Student: The target is a TusA-related sulfurtransferase from Streptomyces, possibly just one domain of it, and the binder is a nanobody. How does the starting design sit on it?

Target: MSAEPHADRAVHALIDAGGEPWSRVRPLLERRCQELPAASLIELHSSDPQVCEAVPGWCAGRGGVVTAHEERDGAALFWIRTPSARSEES

Starting design: EVQLVESGGGLVEAGGSLRLSCVASGLTFSKYSMAWFRQVPGQEREFVSHISISGIFAYYADSVKGRFTISRDNAKNAMYLQMNELKPDDTAVYYCAAAESLTDYPYGPGGPYFWGQGTQVTVSS

Predicted complex (target, then binder):
């Protein structure tokens, strides 16, 4: 029996969403936030305006944090820090 | 039929440089993100670099950051990897890969990839 080697290590994951709509991007982003260790970094690339508009609000509701945001040539890059496994408000 | 064809591999002394190319056919190149992976026999395929659909954003494995530069030219259906300051540890077969939009790296199994046949890079000490 051995401890999981990756259980407590923050990781860097990339989601290249291209021009996909928020309805397709949101489920993947949700899954990655639940799967990844706390304080991991998700680098999200998107050229869809609806995704770019939705991400900050979605992060706030999930307890994640947009740590950086860049836009170039109609595409956006978000860096999102994942929360702990639970995002509950009292 | 989708084909990705790598070229530019070879034998090079440590500290040297190589430029790999990947030319794609049978797909709409501008709709795919592109990546390089490498594999040493007996080991799992290792992520090297990724470039976004637009070519604006690039991501690198820590082991190659600062030494390798990925680029793409959508007009030529081509992707490139400039490899500088090569080390013996960079010796591997390098694979070009294309992924549908909405993919994740380096930790997802990812969506479907199309793969090239690979090109050998050998770095002598």
């Amino acid at each position: 029996m051995s401890a999981e080697p990756h259980a407590d290590r923050a990781v860097h994951a990339l989601i290249d969403a291209g021009g996909e709509p928020w309805s397709r991007v949101r489920p993947l982003l949700e899954r990655r936030c639940q799967e990844l260790p706390a304080a991991s970094l998700i680098e999200l690339h998107s050229s869809d305006p609806q995704v770019c508009e939705a991400v900050p609000g979605w992060c706030a509701g999930r307890g994640g944090v947009v740590t950086a945001h860049e836009e170039r040539d109609g595409a956006a890059l978000f860096w999102i820090r994942t929360p702990s496994a639970r995002s509950e408000e009292s | 039929e989708v084909q990705l064809v790598e070229s530019g591999g070879g034998l090079v002394e440590a500290g040297g440089s190589l430029r790999l190319s990947c030319v794609a056919s049978g797909l709409t190149f501008s709709k795919y993100s592109m990546a390089w992976f490498r594999q040493v026999p007996g080991q799992e395929r290792e992520f090297v670099s990724h470039i976004s659909i637009s070519g604006i954003f690039a991501y690198y494995a820590d082991s190659v950051k600062g030494r390798f530069t990925i680029s793409r030219d959508n007009a030529k259906n081509a992707m490139y990897l400039q490899m500088n300051e090569l080390k013996p540890d960079d010796t591997a077969v390098y694979y070009c890969a294309a992924a549908e939009s909405l993919t994740d790296y380096p930790y997802g199994p990812g969506g479907p990839y199309f793969w090239g046949q690979g090109t050998q890079v050998t770095v002598s000490s």

Tutor: It has no reliably predicted position on the target. All the structures and binding effects we discuss are computed, with none measured in a laboratory. Residues are numbered sequentially along each chain, without an antibody numbering scheme. Each trial modifies the parent, meaning the best design so far.

Student: The first trial is L102Y, in the binder's CDR3 loop. What happens?

Tutor: The predicted effect is neutral. The tyrosine grazes target L14 and I15, but adding an aromatic ring brings no evident benefit, so the parent stays.

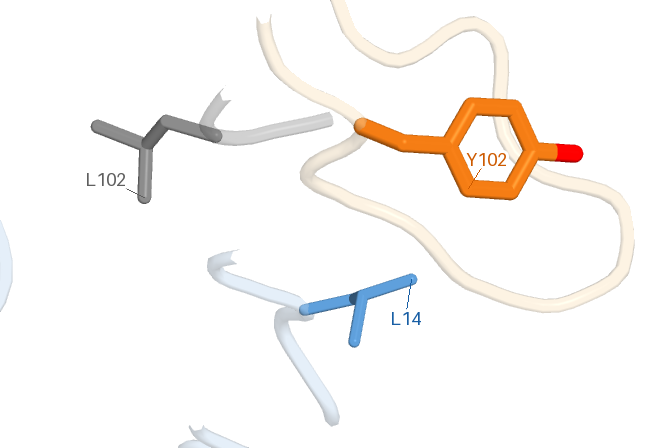
L102Y near target L14, with the old binder laid onto the new pose, the old side chain gray, the new one orange and target residues blue. Only one of the repeated predictions is pictured each time, with dashes for its possible hydrogen bonds; the text counts only contacts that most of the models share.

Student: What about H50Q in CDR2?

Tutor: It is predicted to bind about as well as the parent. Glutamine offers hydrogen bonding without histidine's ring, but neither version settles on the target. H50 is kept.

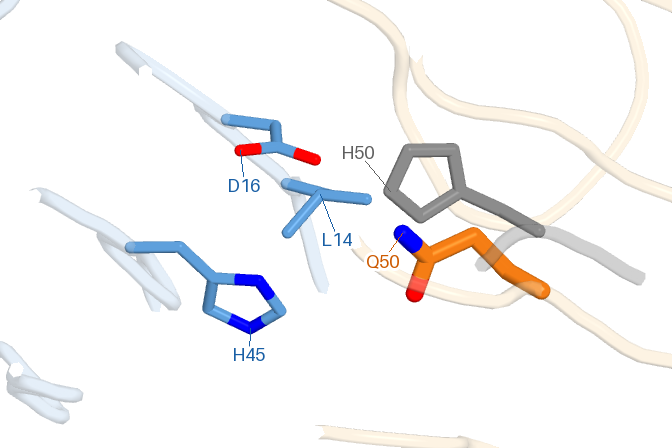
H50Q with target L14, D16 and H45.

Student: And F57T+Y59S, both in CDR2?

Tutor: That is expected to be a weaker binder. Two aromatic side chains become small and polar, which may remove useful packing surface, although there is no dependable pose to confirm it.

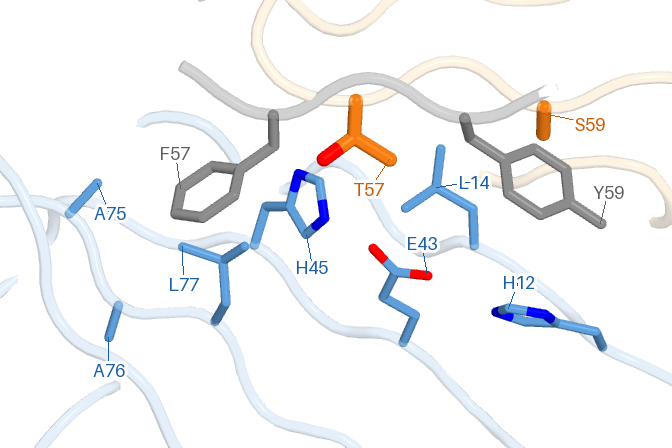
F57T+Y59S with target residues including H12, L14, H45 and L77.

Student: How does I56W+Y105L fare, with a replacement in each of those loops?

Tutor: Predicted binding is essentially unchanged. CDR2 gains bulk and CDR3 loses an aromatic ring, yet the placement remains uncertain. Neither replacement is kept.

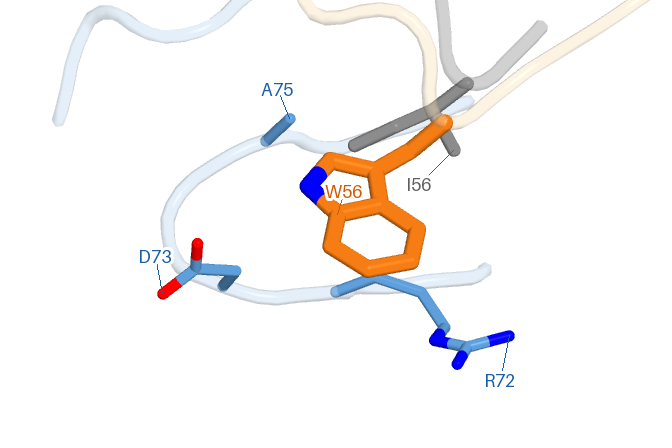
I56W with target R72, D73 and A75.

Student: What does L102M+G108Y do in CDR3?

Tutor: Its predicted effect is neutral too. A more flexible hydrophobic side chain and a ring in place of glycine still yield no defined interface.

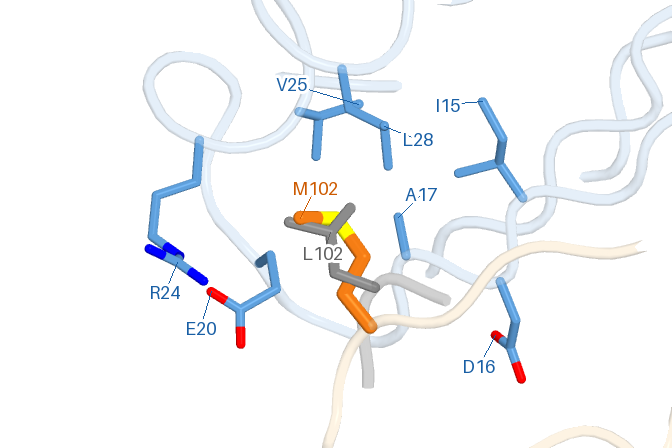
L102M with target residues including D16, E20, R24 and L28.

Student: Suppose we take F57L+G108A?

Tutor: The predicted effect is negative. Position 57 stays hydrophobic but loses its flat ring, while alanine restricts the backbone at 108. With the pose unresolved, this trial cannot tell us which matters.

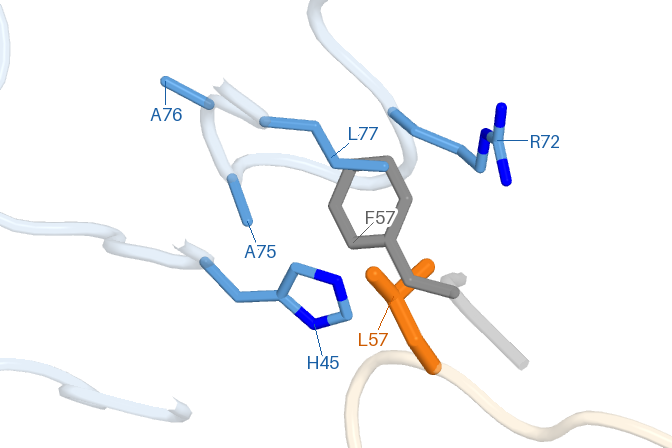
F57L with target H45, R72, A75, A76 and L77.

Student: And S52G+Y107P, in CDR2 and CDR3?

Tutor: It is expected to be neither stronger nor weaker. G52 just brushes target D16, and P107 finds no lasting partner. We continue from the starting design.

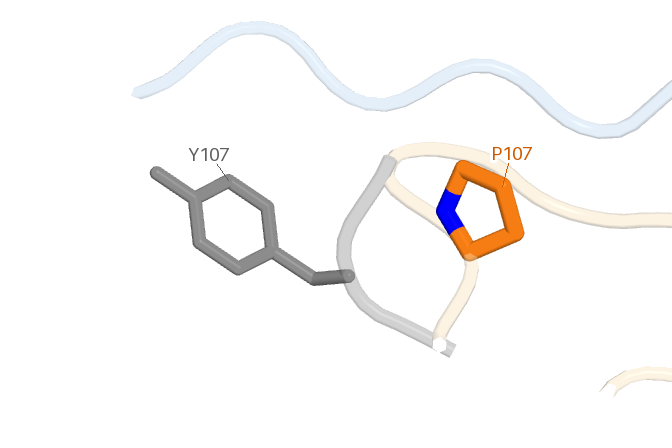
Y107P, with the old binder laid onto the new pose and no target residue close enough to draw.

Student: What comes of F57L+Y107V?

Tutor: This pair is predicted to bind worse. Both rings give way to smaller aliphatic groups, and no clear pose emerges. F57L is common to two unfavorable pairs, which is suggestive without isolating it.

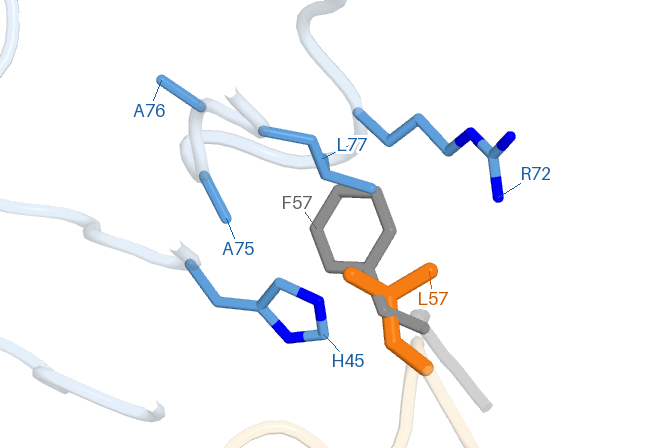
F57L beside target H45, R72, A75, A76 and L77.

Student: How about I53Y+I56E in CDR2?

Tutor: A weaker binder is expected. The loop exchanges two isoleucines for a bulky ring and a negative charge. Either could be unwelcome, but there are no trustworthy contacts to explain the result.

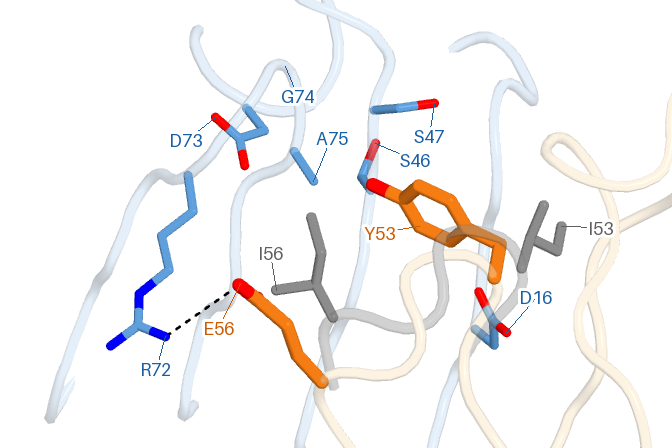
I53Y+I56E with target residues including D16, S47, R72 and D73.

Student: And S101H+Y107L in CDR3?

Tutor: The predicted effect is neutral. H101 makes only glancing contact with target R24, and L107 holds on to nothing consistently. The parent stands.

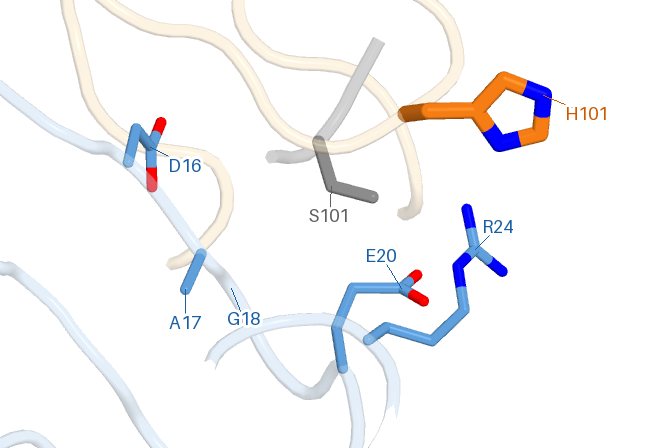
S101H with target residues including D16, E20 and R24.

Student: What does F57L do alone?

Tutor: It is predicted to bind worse, and here the replacement is isolated. Every variant lacking F57 has fared worse, so I infer that its broad aromatic face offers something beyond hydrophobicity. The pose is too uncertain to show what, but F57 stays.

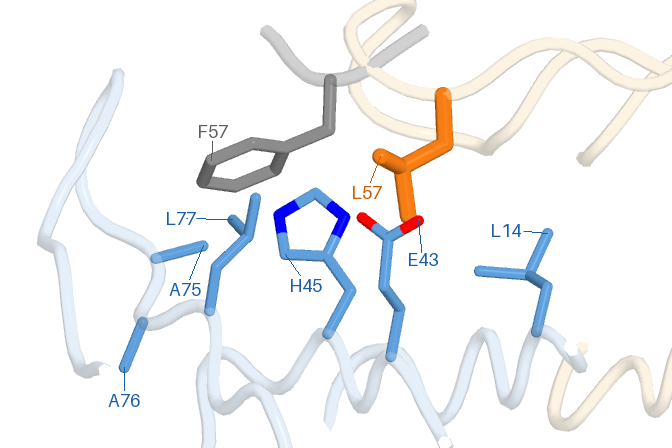
F57L with target residues including L14, H45, A75 and L77.

Student: And L102V alone?

Tutor: There is no real change in predicted binding. The shorter side chain skims target I15 and D16. Like tyrosine at this position, it gives no reason to leave the starting design.

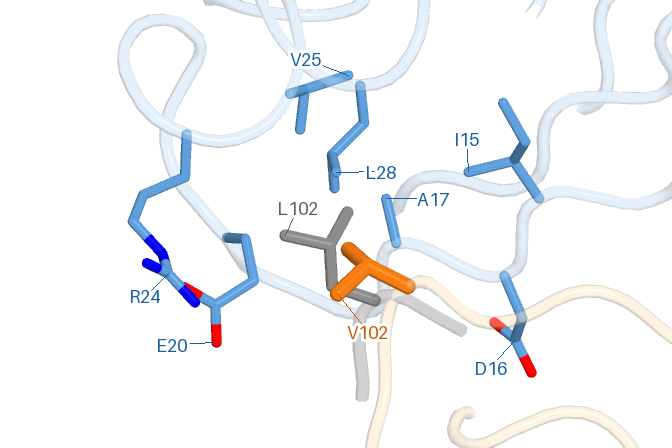
L102V with target residues including I15, D16, R24 and L28.

Student: What happens with I56V+Y105I?

Tutor: It is predicted to bind better and becomes the parent. Where there was no reliable placement, both loops now have defined contacts. V56 packs against target R72, D73 and A75, and its backbone hydrogen-bonds to R72. I105 rests against target L14, and their backbones form a hydrogen bond.

L14 lies in a strand, and beta-branched residues such as isoleucine favor the extended shape needed to pair with one. That may explain why this pair helps when I56W+Y105L does not, though neither replacement can take the credit alone.

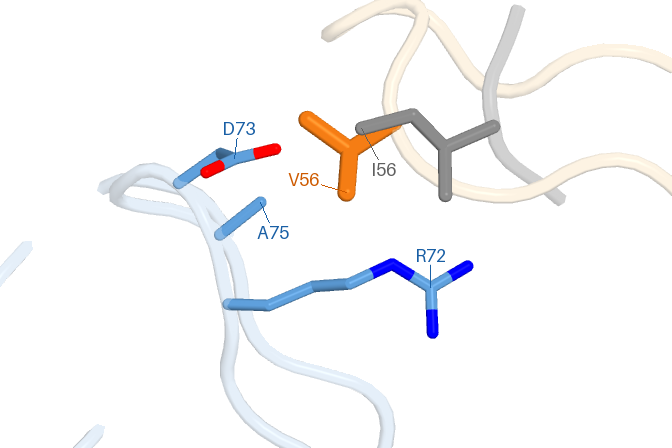
I56V with target R72, D73 and A75.

Student: On that parent, what does S101P+P106L do in CDR3?

Tutor: The predicted effect is strongly positive, and both replacements are carried forward. S101 hydrogen-bonds to E20 in a target loop, whereas P101 packs against it. P106 has no stable contact, but L106 lies against target H12 and L14, extending the packing along the strand.

Elsewhere, binder S33 in CDR1 and H50 gain hydrogen bonds to target D16, with H50 also packing against it, while binder D104 loses its packing against target R32. Proline restricts the backbone, so relocating it may shape CDR3 to fit better, with leucine supplying extra nonpolar surface. Their separate contributions are unknown.

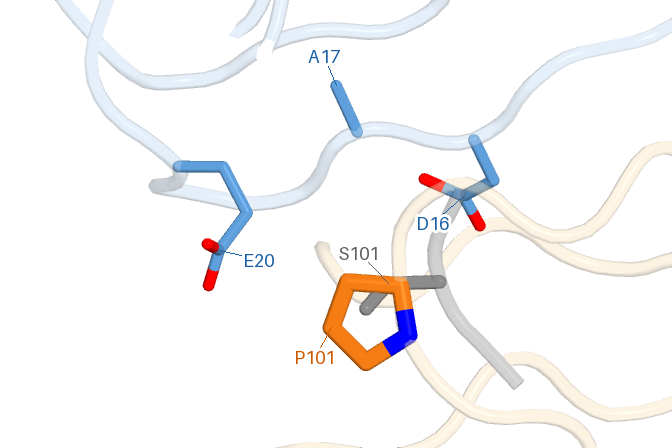
S101P with target D16, A17 and E20.

Student: What about Y107L+P112F, also in CDR3?

Tutor: It is predicted to bind about the same, so the parent stays. Y107 packs against target V11 and L36 and makes a backbone hydrogen bond to R32, while L107 only grazes R32. Neither residue at 112 engages the target steadily.

Other contacts shuffle. Binder F57 trades target R72 for H45, binder Y59 trades H12 for V11, binder L102 picks up V25, and binder D104 loses I15. The gains may offset the losses, or the contacts of Y107 may matter little.

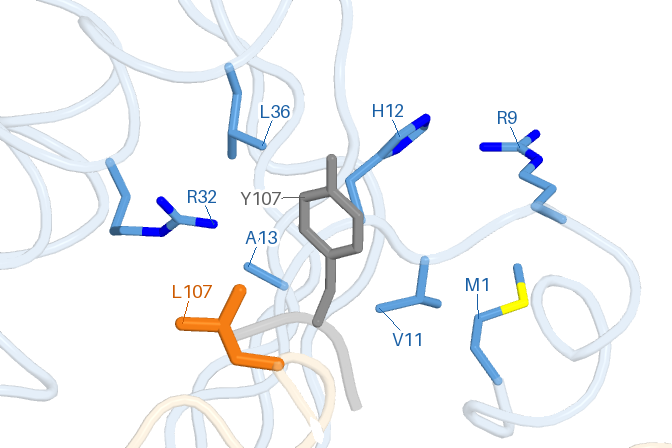
Y107L with target residues including V11, R32 and L36.

Student: How does L102W fare?

Tutor: It is expected to be a much weaker binder. L102 nestles against target A17 and E20 and the helix residues R24 and L28, while pairing its backbone with that of D16. Tryptophan preserves that pairing, but packs only against I15 and L28. The hydrogen bonds from binder S33 and H50 to D16 also disappear.

The large ring probably fits poorly and shifts the neighboring contacts. The neutral trials at 102 involve a parent with no settled pose, which perhaps has no snug fit to lose. L102 is kept.

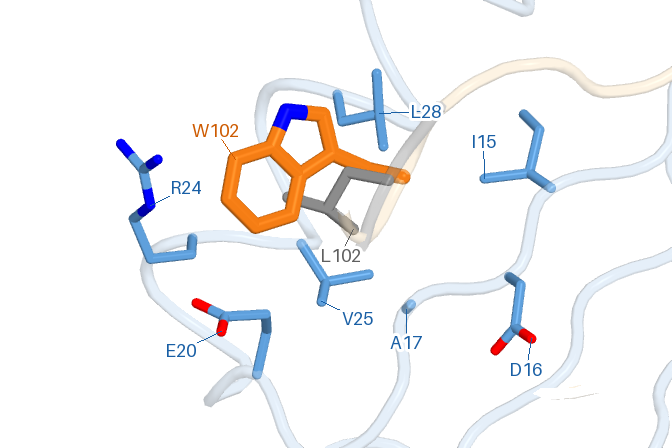
L102W with target residues including I15, D16, R24 and L28.

Student: And G111A, further along CDR3?

Tutor: The predicted effect is positive, making this the new parent. Neither glycine nor alanine keeps contact with the target, and binder Y107 actually loses its packing against target V11 and L36, so contacts do not explain the gain. Alanine might steady the loop by limiting backbone freedom, but that is conjecture.

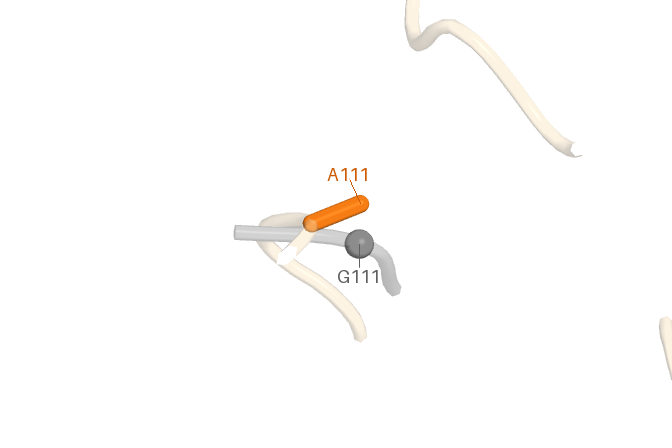
G111A, with no target residue close enough to draw.

Student: What does S54P+L106D do, in CDR2 and CDR3?

Tutor: It is predicted to bind far worse and is discarded. P54 packs against target S47 and A75, where serine merely brushes A75. D106, however, loses leucine's hold on target H12 and L14. Binder H50 stops packing against D16, and binder Y59 loses both its hydrogen bond to H12 and its packing against L14, although binder Y107 now reaches L14.

A short, charged side chain is a poor substitute for leucine over a nonpolar patch, so that is a plausible cause. The proline could also be distorting CDR2.

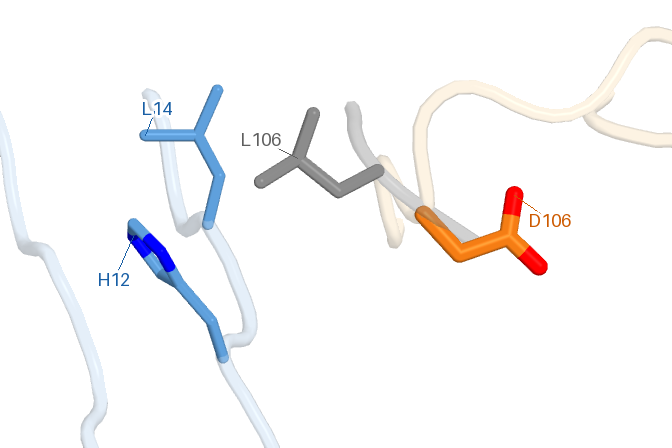
L106D with target H12 and L14.

Student: And V56L+P101S?

Tutor: The predicted effect is strongly negative, and the parent stays. In the parent, V56 packs against target R72 and A75 and hydrogen-bonds to R72 through its backbone, while P101 sits against E20. The variant has no reliable pose at all.

An earlier parent holds its position with S101 alongside V56, which casts some suspicion on the longer leucine. But that parent differs elsewhere too, and losing proline's rigidity may contribute.

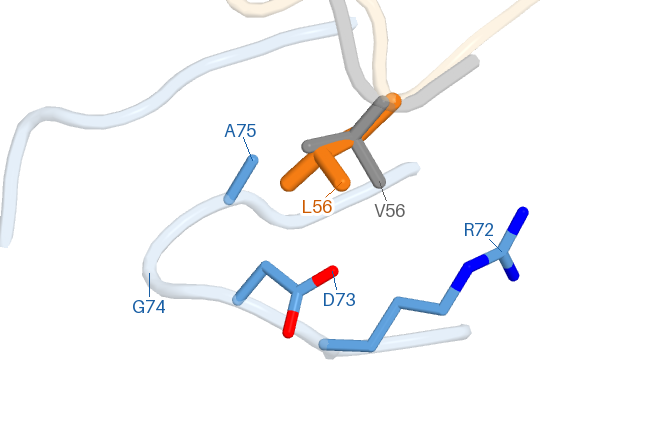
V56L with target R72, D73, G74 and A75, the variant laid onto the earlier design's pose.

Student: Which design is best overall?

Tutor: The one carrying I56V+S101P+Y105I+P106L+G111A. It is predicted to bind far better than the start, and its interface is modelled with confidence.

Final design: EVQLVESGGGLVEAGGSLRLSCVASGLTFSKYSMAWFRQVPGQEREFVSHISISGVFAYYADSVKGRFTISRDNAKNAMYLQMNELKPDDTAVYYCAAAEPLTDILYGPGAPYFWGQGTQVTVSS

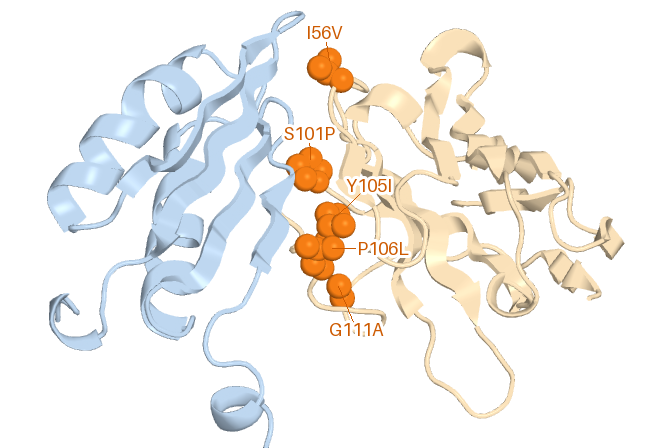
The whole final complex, with the target pale blue, the binder pale orange and side chains that differ from the start as orange spheres.

Student: What does this target want from a binder?

Tutor: The predictions favor a CDR3 that lies along the target strand from H12 to D16. Binder L102 and I105 pair their backbones with D16 and L14, and nonpolar side chains at 105 and 106 cover L14. Position 102 suits a leucine reaching toward the helix, with P101 against target E20. Binder D104 adds a hydrogen bond to the L14 backbone and a salt bridge to target R32.

Target D16 is met by hydrogen bonds from binder S33, H50 and the backbone of I53. In CDR2, the predictions favor a compact valine at 56 and an aromatic ring at 57, where phenylalanine spreads across target E70, R72, A75, A76 and L77. Binder Y59 packs against H12 and L14 and hydrogen-bonds to H12. Away from the contacts, alanine is preferred to glycine at 111.

The clearest things to avoid are tryptophan at 102 and loss of the ring at 57. The predictions also disfavor aspartate at 106 with proline at 54, leucine at 56 with serine at 101, and tyrosine at 53 with glutamate at 56, though that evidence applies only to the pairs.